Interviewer: The target is an SHSP domain-containing protein from Bacteria, and the binder is a small 93-residue protein.
Target sequence: MPVIDERLSSPAHTSEHDPSNIFPESQVYLCSQASRLRVNETVWHPPTDVYETSDCYFVKIELGGVVREEILVTYEDGILAFRGRRSNTCSVNKIRYRQAEIKYGLFEVCLRLPDDVDINGIRVSYSNGFLEAALPKQRDRLTQTTRVAIQIG
Starting binder sequence: SRPTIAEVLYTWLRKKGLEPLTATDNSLTFARGVREGKSLAQIKKDGNEDFAKQMEEIKSLSGKEYEKAKKALERAQRLFIALIPVYIAYLNN

A model of the two together, with the target as the first chain:
Amino acid sequence: MPVIDERLSSPAHTSEHDPSNIFPESQVYLCSQASRLRVNETVWHPPTDVYETSDCYFVKIELGGVVREEILVTYEDGILAFRGRRSNTCSVNKIRYRQAEIKYGLFEVCLRLPDDVDINGIRVSYSNGFLEAALPKQRDRLTQTTRVAIQIG
Amino acid sequence: SRPTIAEVLYTWLRKKGLEPLTATDNSLTFARGVREGKSLAQIKKDGNEDFAKQMEEIKSLSGKEYEKAKKALERAQRLFIALIPVYIAYLNN
Repeated sequence: MPVIDERLSSPAHTSEHDPSNIFPESQVYLCSQASRLRVNETVWHPPTDVYETSDCYFVKIELGGVVREEILVTYEDGILAFRGRRSNTCSVNKIRYRQAEIKYGLFEVCLRLPDDVDINGIRVSYSNGFLEAALPKQRDRLTQTTRVAIQIG
Repeated sequence: SRPTIAEVLYTWLRKKGLEPLTATDNSLTFARGVREGKSLAQIKKDGNEDFAKQMEEIKSLSGKEYEKAKKALERAQRLFIALIPVYIAYLNN
């Protein structure tokens, strides 16, 4: 079963009378349904901000303790996905946890991109525990590829 | 710039139709073995051992759920082993 932030959604909150809010409030959603991962392992979703200027969209993901080589960024069929694995590297034995909130294992962040993103211009970097992507807006619509692996700079 | 090993393996697995999270797990696990200096034989052995553990874990499932999980694991493992020639091809380019 996928980890879905919607299970912890706010109390019933909706503004059904405001047509100017037709854009989804969240651009982040699960790409994958419950899958055949390990029986006792779930996919986690790191905290993510999405914001924009007139020329660019930005994604900022709080993702400390991940090795850059364990992160995959891909674009497929309108969806930009950030996937990877955070490993628990505790080296001491016989631990008794008093509190355990940090999530480990496979993570996923998916964004359905607006039509005006220049896919070839997407730039991604990882530093200081933040995975950041810049998604330039395109003035003229162009043919876009269906699958791309995007390098982390 | 040149795609990383994990990116190449992920892309190949996706072209074979493997589900994105399973493809992520397979590609990152294989790439980690390479990065850690393991031989291809050791990577295969480690993958087979992990597959055996997962097969044991799904025995807690019943009926249809077990059969579905078993088929998915077997396919994922076949494709994990198939990454060996894919990686060799990557090295030769």
Every structure and every binding effect we discuss is a computed prediction, not a laboratory measurement. The first candidate puts valine in place of Thr22, on the binder's second helix. What does Thr22 do beforehand?

Designer: Thr22 has no steady contact with the target, though it sits close to the target's Leu37. The candidate outperforms the starting design in silico, by a plain margin, so Val22 is carried forward and this becomes the reference. In the model, Val22 now rests against the target's Leu37. The likely reason is that a nonpolar side chain suits a leucine neighbour better than a polar one does.

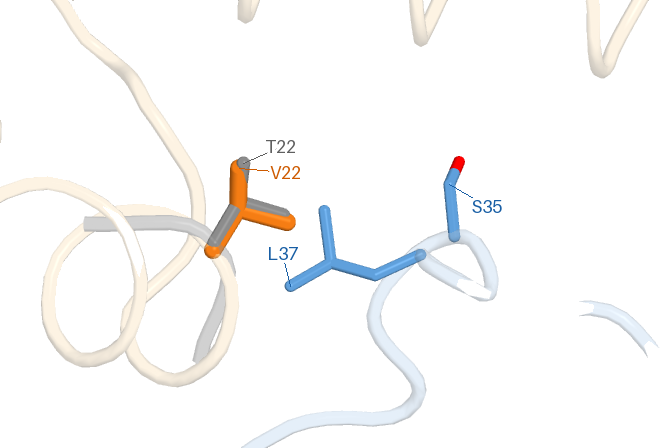
Valine in place of Thr22, with the old side chain in gray, the new one in orange and the target's Ser35 and Leu37 in blue. These views use one predicted model apiece and draw its polar contacts as dashes; some don't hold up in repeat predictions, and the text doesn't count them.

Interviewer: Next comes lysine in place of Pro3, in the loop at the start of the binder. What is Pro3 touching?

Designer: Only the target's Gln151, and only lightly. The candidate comes out level with the reference in the prediction, so the reference stays as it is. Lys3 makes the same faint contact with the target's Gln151. With so little at stake on either side of the swap, a level result is what one would expect.

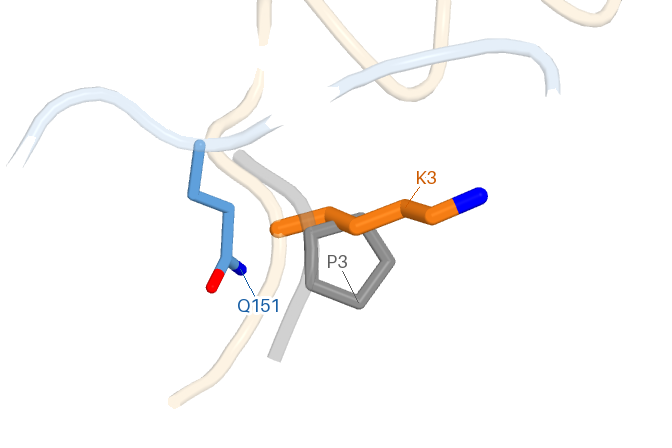
Lysine in place of Pro3, shown with the target's Gln151.

Interviewer: One residue earlier in that loop, a candidate has glutamine in place of Arg2. What does the arginine contribute?

Designer: Its backbone, rather than its side chain, hydrogen-bonds to the target's Gln151. In silico, the candidate neither outperforms nor underperforms the reference, which is kept. Gln2 makes the same backbone hydrogen bond, and the backbone of the binder's Ser1 adds another to the target's Gln151. A contact made by the backbone can survive a change of side chain, which probably explains the tie.

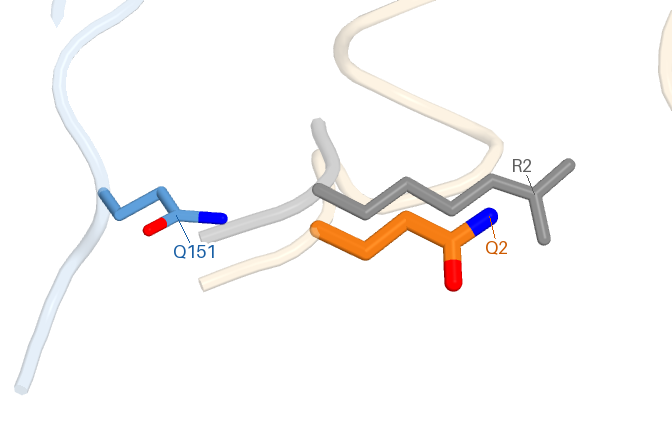
Glutamine in place of Arg2, shown with the target's Gln151.

Interviewer: Now a candidate with two replacements: glutamate in place of Pro20, at the start of helix 2, and glutamate in place of Asp50, on helix 3. What do the old residues do?

Designer: Pro20 lies against the target's Arg83, and Asp50 forms a salt bridge with the target's Arg38. The candidate comes out far behind in the prediction, and neither replacement is kept. The model offers no trustworthy placement for this variant, so there are no new contacts to read. Charge alone doesn't explain the result, since glutamate should be attracted to arginine at both sites. Nor can the blame be divided between the two.

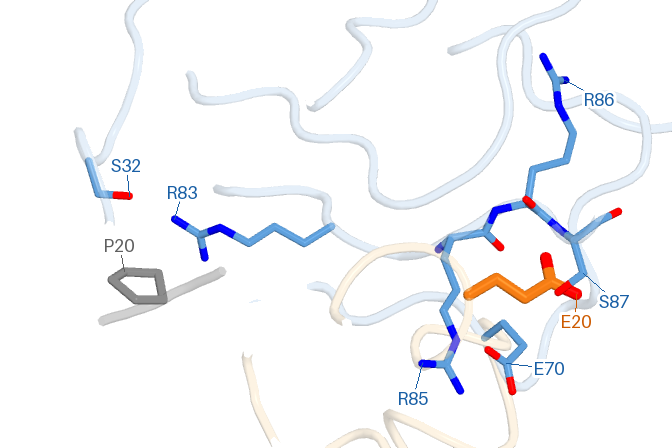
Glutamate in place of Pro20, laid onto the earlier design's pose, with the target's Ser32, Glu70, Arg83, Arg85, Arg86 and Ser87.

Interviewer: The next candidate combines lysine in place of Pro3 with leucine in place of Asn26, on helix 2. What is Asn26 doing?

Designer: Nothing steady with the target, while Pro3 still only grazes the target's Gln151. This candidate comes out ahead in the prediction, again plainly, and both replacements go into the new reference. Leu26 lightly touches the target's Leu37, and the binder's own Leu73, on helix 4, now rests against that same residue. Because the Pro3 replacement alone made no difference, the gain most likely comes from Leu26, which adds nonpolar surface near a nonpolar target residue.

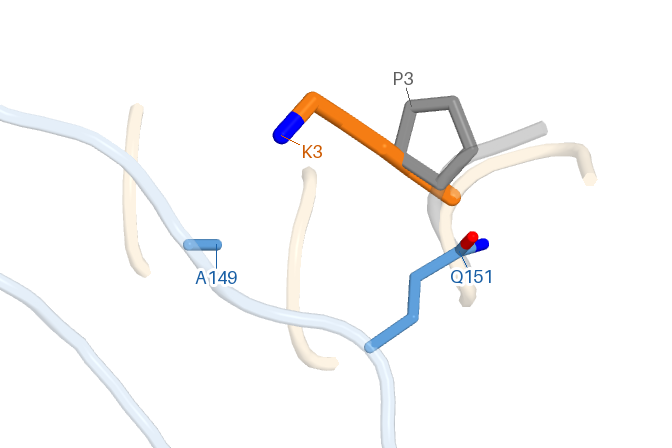
Lysine in place of Pro3, shown with the target's Ala149 and Gln151.

Interviewer: Two replacements in that same area follow: valine in place of Leu26 and asparagine in place of Leu73. What is being given up?

Designer: Leu26 has a light touch on the target's Leu37, and Leu73 has a fuller contact with it. The candidate is level with the reference in silico, and the reference stands. Val26 and Asn73 each touch the target's Leu37 only lightly. Elsewhere, the binder's Asp25 and Phe51 move against that leucine, and Glu57 hydrogen-bonds to the target's Asn40. Those new contacts may offset what Leu73 loses.

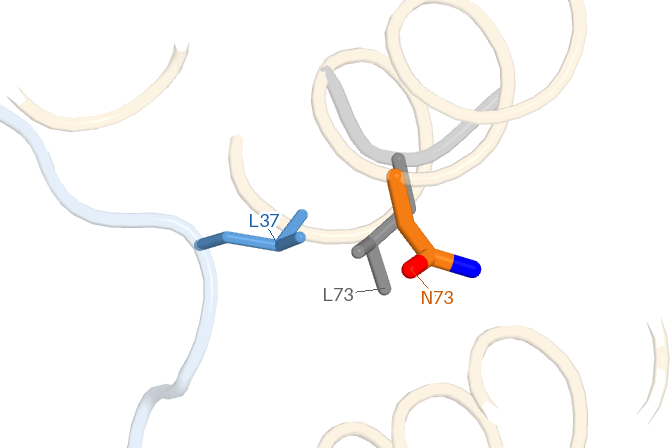
Asparagine in place of Leu73, shown with the target's Leu37.

Interviewer: On helix 1, a candidate has phenylalanine in place of Tyr10. What does the tyrosine hold?

Designer: It rests on the target's Leu72 and Thr74 and hydrogen-bonds to the target's Arg83. In the prediction the candidate comes out neither ahead nor behind, so Tyr10 remains. Phe10 keeps the contacts with Leu72 and Thr74 but loses the hydrogen bond. This suggests that the aromatic ring matters more here than the hydroxyl group.

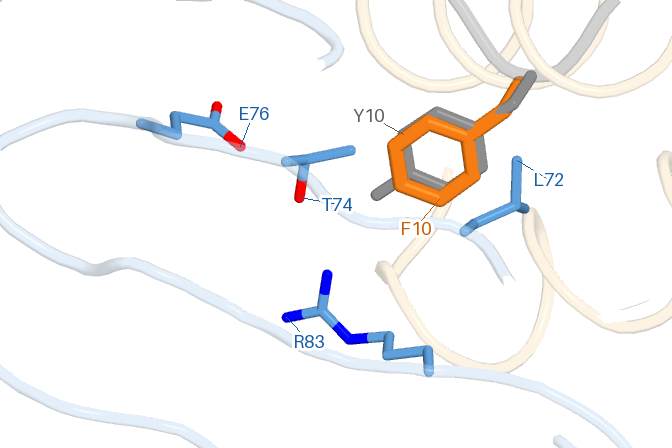
Phenylalanine in place of Tyr10, shown with the target's Leu72, Thr74, Glu76 and Arg83.

Interviewer: Just before helix 2, lysine stands in place of Glu19. What is the glutamate's role?

Designer: Its side chain hydrogen-bonds to the backbone of the target's Ser35 and rests against that residue. The candidate matches the reference in silico without passing it, and Glu19 is retained. Lys19 has only a slight contact with the target's Ser35, while the binder's Glu57 gains a hydrogen bond to the target's Asn40. That gain may make up for the loss, so the Glu19 contact looks useful but replaceable.

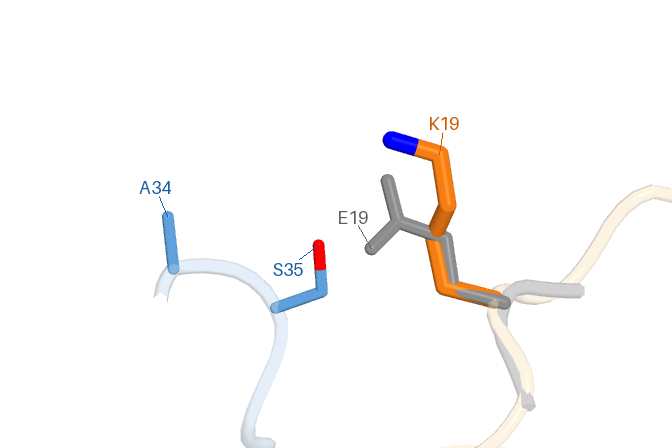
Lysine in place of Glu19, shown with the target's Ala34 and Ser35.

Interviewer: Phenylalanine in place of Tyr10 returns, now joined by arginine in place of Ser27 on helix 2. What does Ser27 touch?

Designer: It lightly touches the target's Leu72, one of the residues Tyr10 rests on. The candidate underperforms by a wide margin in silico, and the reference is unchanged. The model gives no reliable placement, so new contacts can't be described. The Tyr10 replacement alone was level, which points to Arg27 as the source of the drop. A large, charged side chain is probably a poor fit beside a leucine.

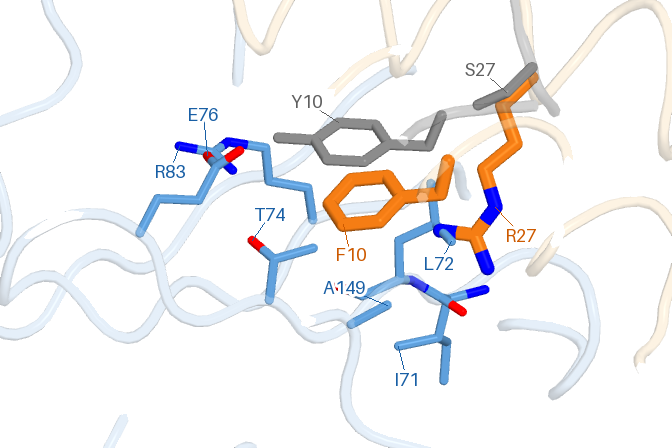
Phenylalanine in place of Tyr10 and arginine in place of Ser27, laid onto the earlier design's pose, with the target's Ile71, Leu72, Thr74, Glu76, Arg83 and Ala149.

Interviewer: Next, glutamate replaces two nonpolar residues: Leu28 on helix 2 and Ile58 on helix 3. Where do those sit?

Designer: Leu28 rests against the target's Glu70, Leu72, Gly84 and Arg85, and its backbone hydrogen-bonds to Arg85. Ile58 lies on the target's Val39. The candidate falls far behind in the prediction, and both old residues stay. Glu28 now sits near the target's Glu70, a like charge, and loses its contact with Leu72. Nearby, Thr29 loses its hydrogen bond to the target's Arg85, and Arg32 its salt bridge with Glu70. Glu58 still touches Val39. Repulsion at position 28 is a reasonable suspect, but the two replacements were not tested apart.

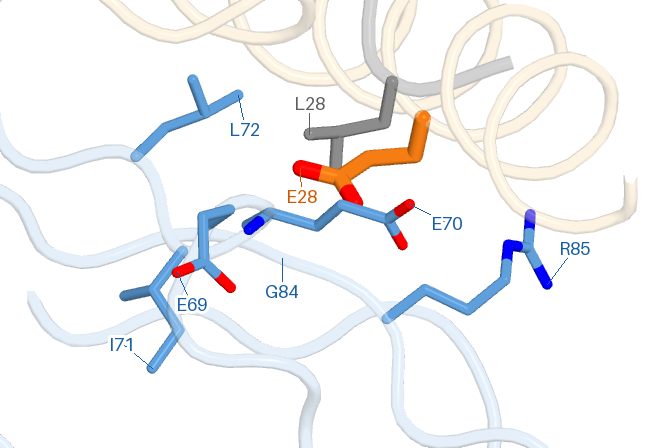
Glutamate in place of Leu28, shown with the target's Glu69, Glu70, Ile71, Leu72, Gly84 and Arg85.

Interviewer: In the loop after helix 3, methionine takes the place of Leu61. What is there to begin with?

Designer: A slight contact with the target's Val39. The candidate comes out even with the reference in the prediction, and Leu61 is kept. Met61 rests more firmly on Val39, yet no advantage shows. Both side chains are nonpolar and similar in size, so the swap probably changes little.

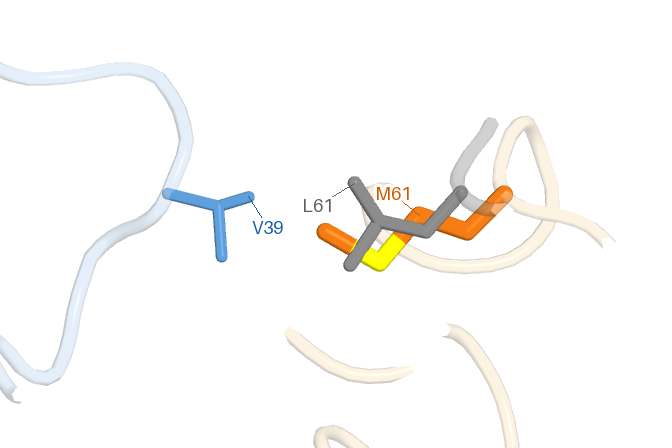
Methionine in place of Leu61, shown with the target's Val39.

Interviewer: Helix 3 again, with lysine in place of Asp50 and threonine in place of Ile58. What do these two do in the reference?

Designer: Asp50 forms its salt bridge with the target's Arg38, and Ile58 rests on Val39. In silico the candidate performs on a par with the reference, which stays put. Lys50 ends up near the target's Arg85, a like charge, and Thr58 has no steady contact. On contacts alone one would expect a penalty, and they don't explain why none appears.

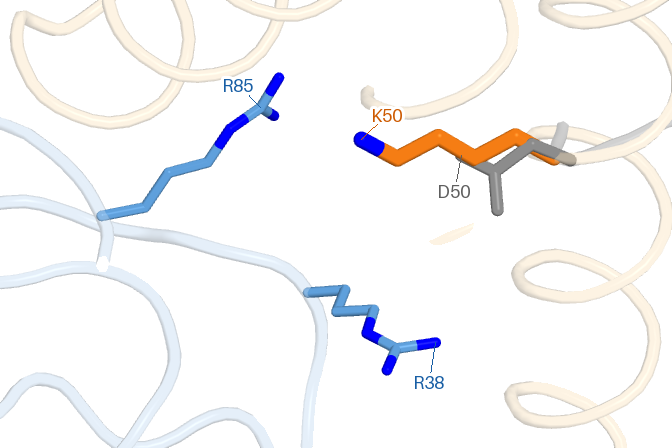
Lysine in place of Asp50, shown with the target's Arg38 and Arg85.

Interviewer: Then arginine in place of Gln54, on helix 3, together with glutamate in place of Ala72, on helix 4. What are the starting contacts?

Designer: Gln54 rests on the target's Leu37 and Arg38, and Ala72 just reaches Leu37. The prediction puts the candidate level with the reference, so neither replacement is adopted. Arg54 still lies along the target's Arg38 despite the like charge, but no longer against Leu37, and Glu72 has no steady contact. This edge of the interface seems tolerant, perhaps because its contacts are modest.

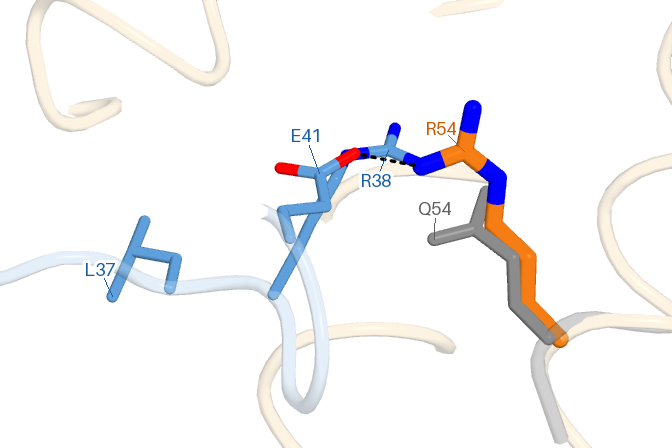
Arginine in place of Gln54, shown with the target's Leu37, Arg38 and Glu41.

Interviewer: Now neighbouring positions change together: leucine in place of Glu19 and tryptophan in place of Pro20. What is at stake?

Designer: Glu19 has its hydrogen bond to the backbone of the target's Ser35, and Pro20 its contact with the target's Arg83. The candidate underperforms badly in silico, and the reference holds. Again the model gives no dependable placement. Tryptophan is much bulkier than proline, so crowding is possible, but the pair can't be separated.

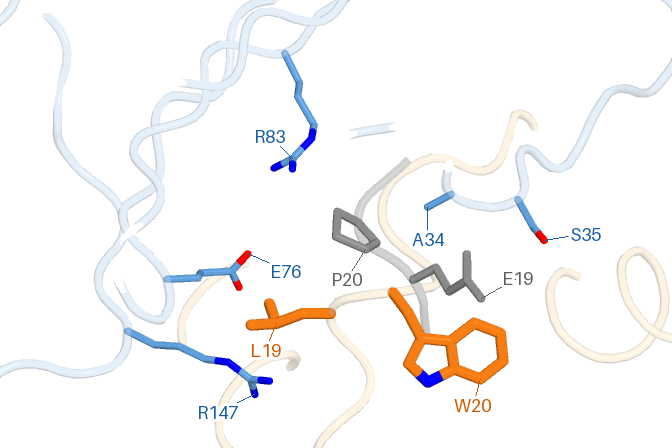
Leucine in place of Glu19 and tryptophan in place of Pro20, laid onto the earlier design's pose, with the target's Ala34, Ser35, Glu76, Arg83 and Arg147.

Interviewer: And valine in place of Ala72, on helix 4?

Designer: Ala72 makes only a faint contact with the target's Leu37. The candidate comes out level in the prediction, and Ala72 stays. Val72 lightly touches the target's Arg36 instead. The binder's Asp25 and Phe51 gain contact with Leu37, and Glu57 a hydrogen bond to Asn40, while Thr24 loses its contact with Leu72. These small gains and losses may cancel out.

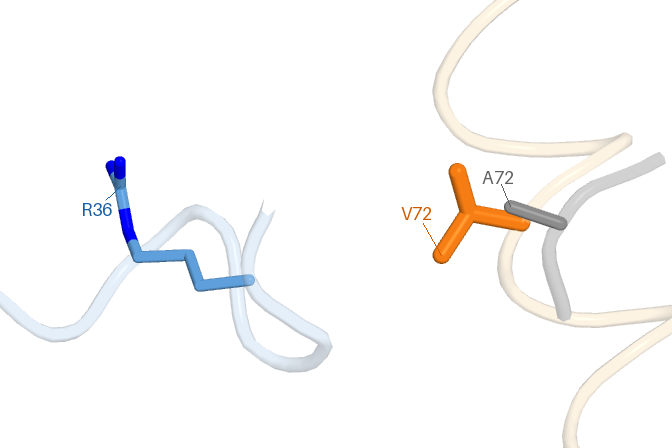
Valine in place of Ala72, shown with the target's Arg36.

Interviewer: So which design is the best overall?

Designer: The reference carrying Lys3, Val22 and Leu26, which comes out far ahead of the starting design in the prediction.
Final binder sequence: SRKTIAEVLYTWLRKKGLEPLVATDLSLTFARGVREGKSLAQIKKDGNEDFAKQMEEIKSLSGKEYEKAKKALERAQRLFIALIPVYIAYLNN

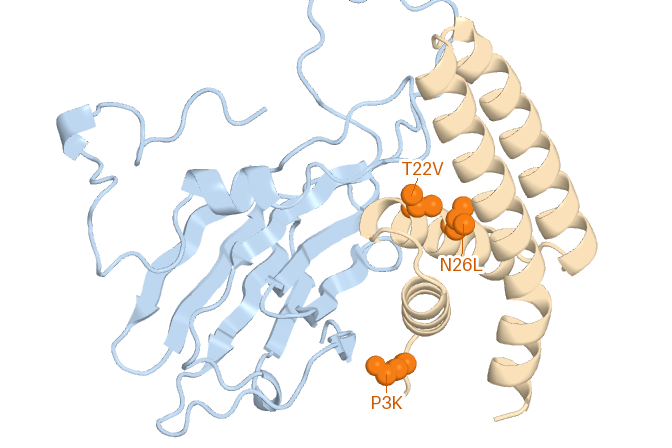
The whole final complex, with the target in pale blue, the binder in pale orange and the side chains that differ from the start as orange spheres.

Interviewer: What does this target want from a binder?

Designer: The predictions favor nonpolar side chains facing the target's Leu37. Valine at position 22 and leucine at 26 go with the gains, and valine at 26 also held level alongside another change. Position 10 wants an aromatic ring over the target's Leu72 and Thr74, with the hydroxyl optional. Position 28 is best left as leucine, since glutamate there, near the target's Glu70, was part of a large predicted loss.

Charges should complement the target's. In the final model, the binder's Arg14 pairs with the target's Glu76, Asp25 with Arg38 and Arg85, and Arg32 and Arg35 with Glu70. None of these four was varied, so their value is inferred from contacts alone. Asp50 also pairs with the target's Arg38, yet lysine there cost nothing visible alongside a second change.

The clearest thing to avoid is arginine at position 27. Pro20 is also best left alone: both candidates that changed it fell far behind, though each carried another replacement. Positions 2, 3, 19, 54, 61 and 72 look more forgiving, at least for some of the swaps tried, and so offer less to gain.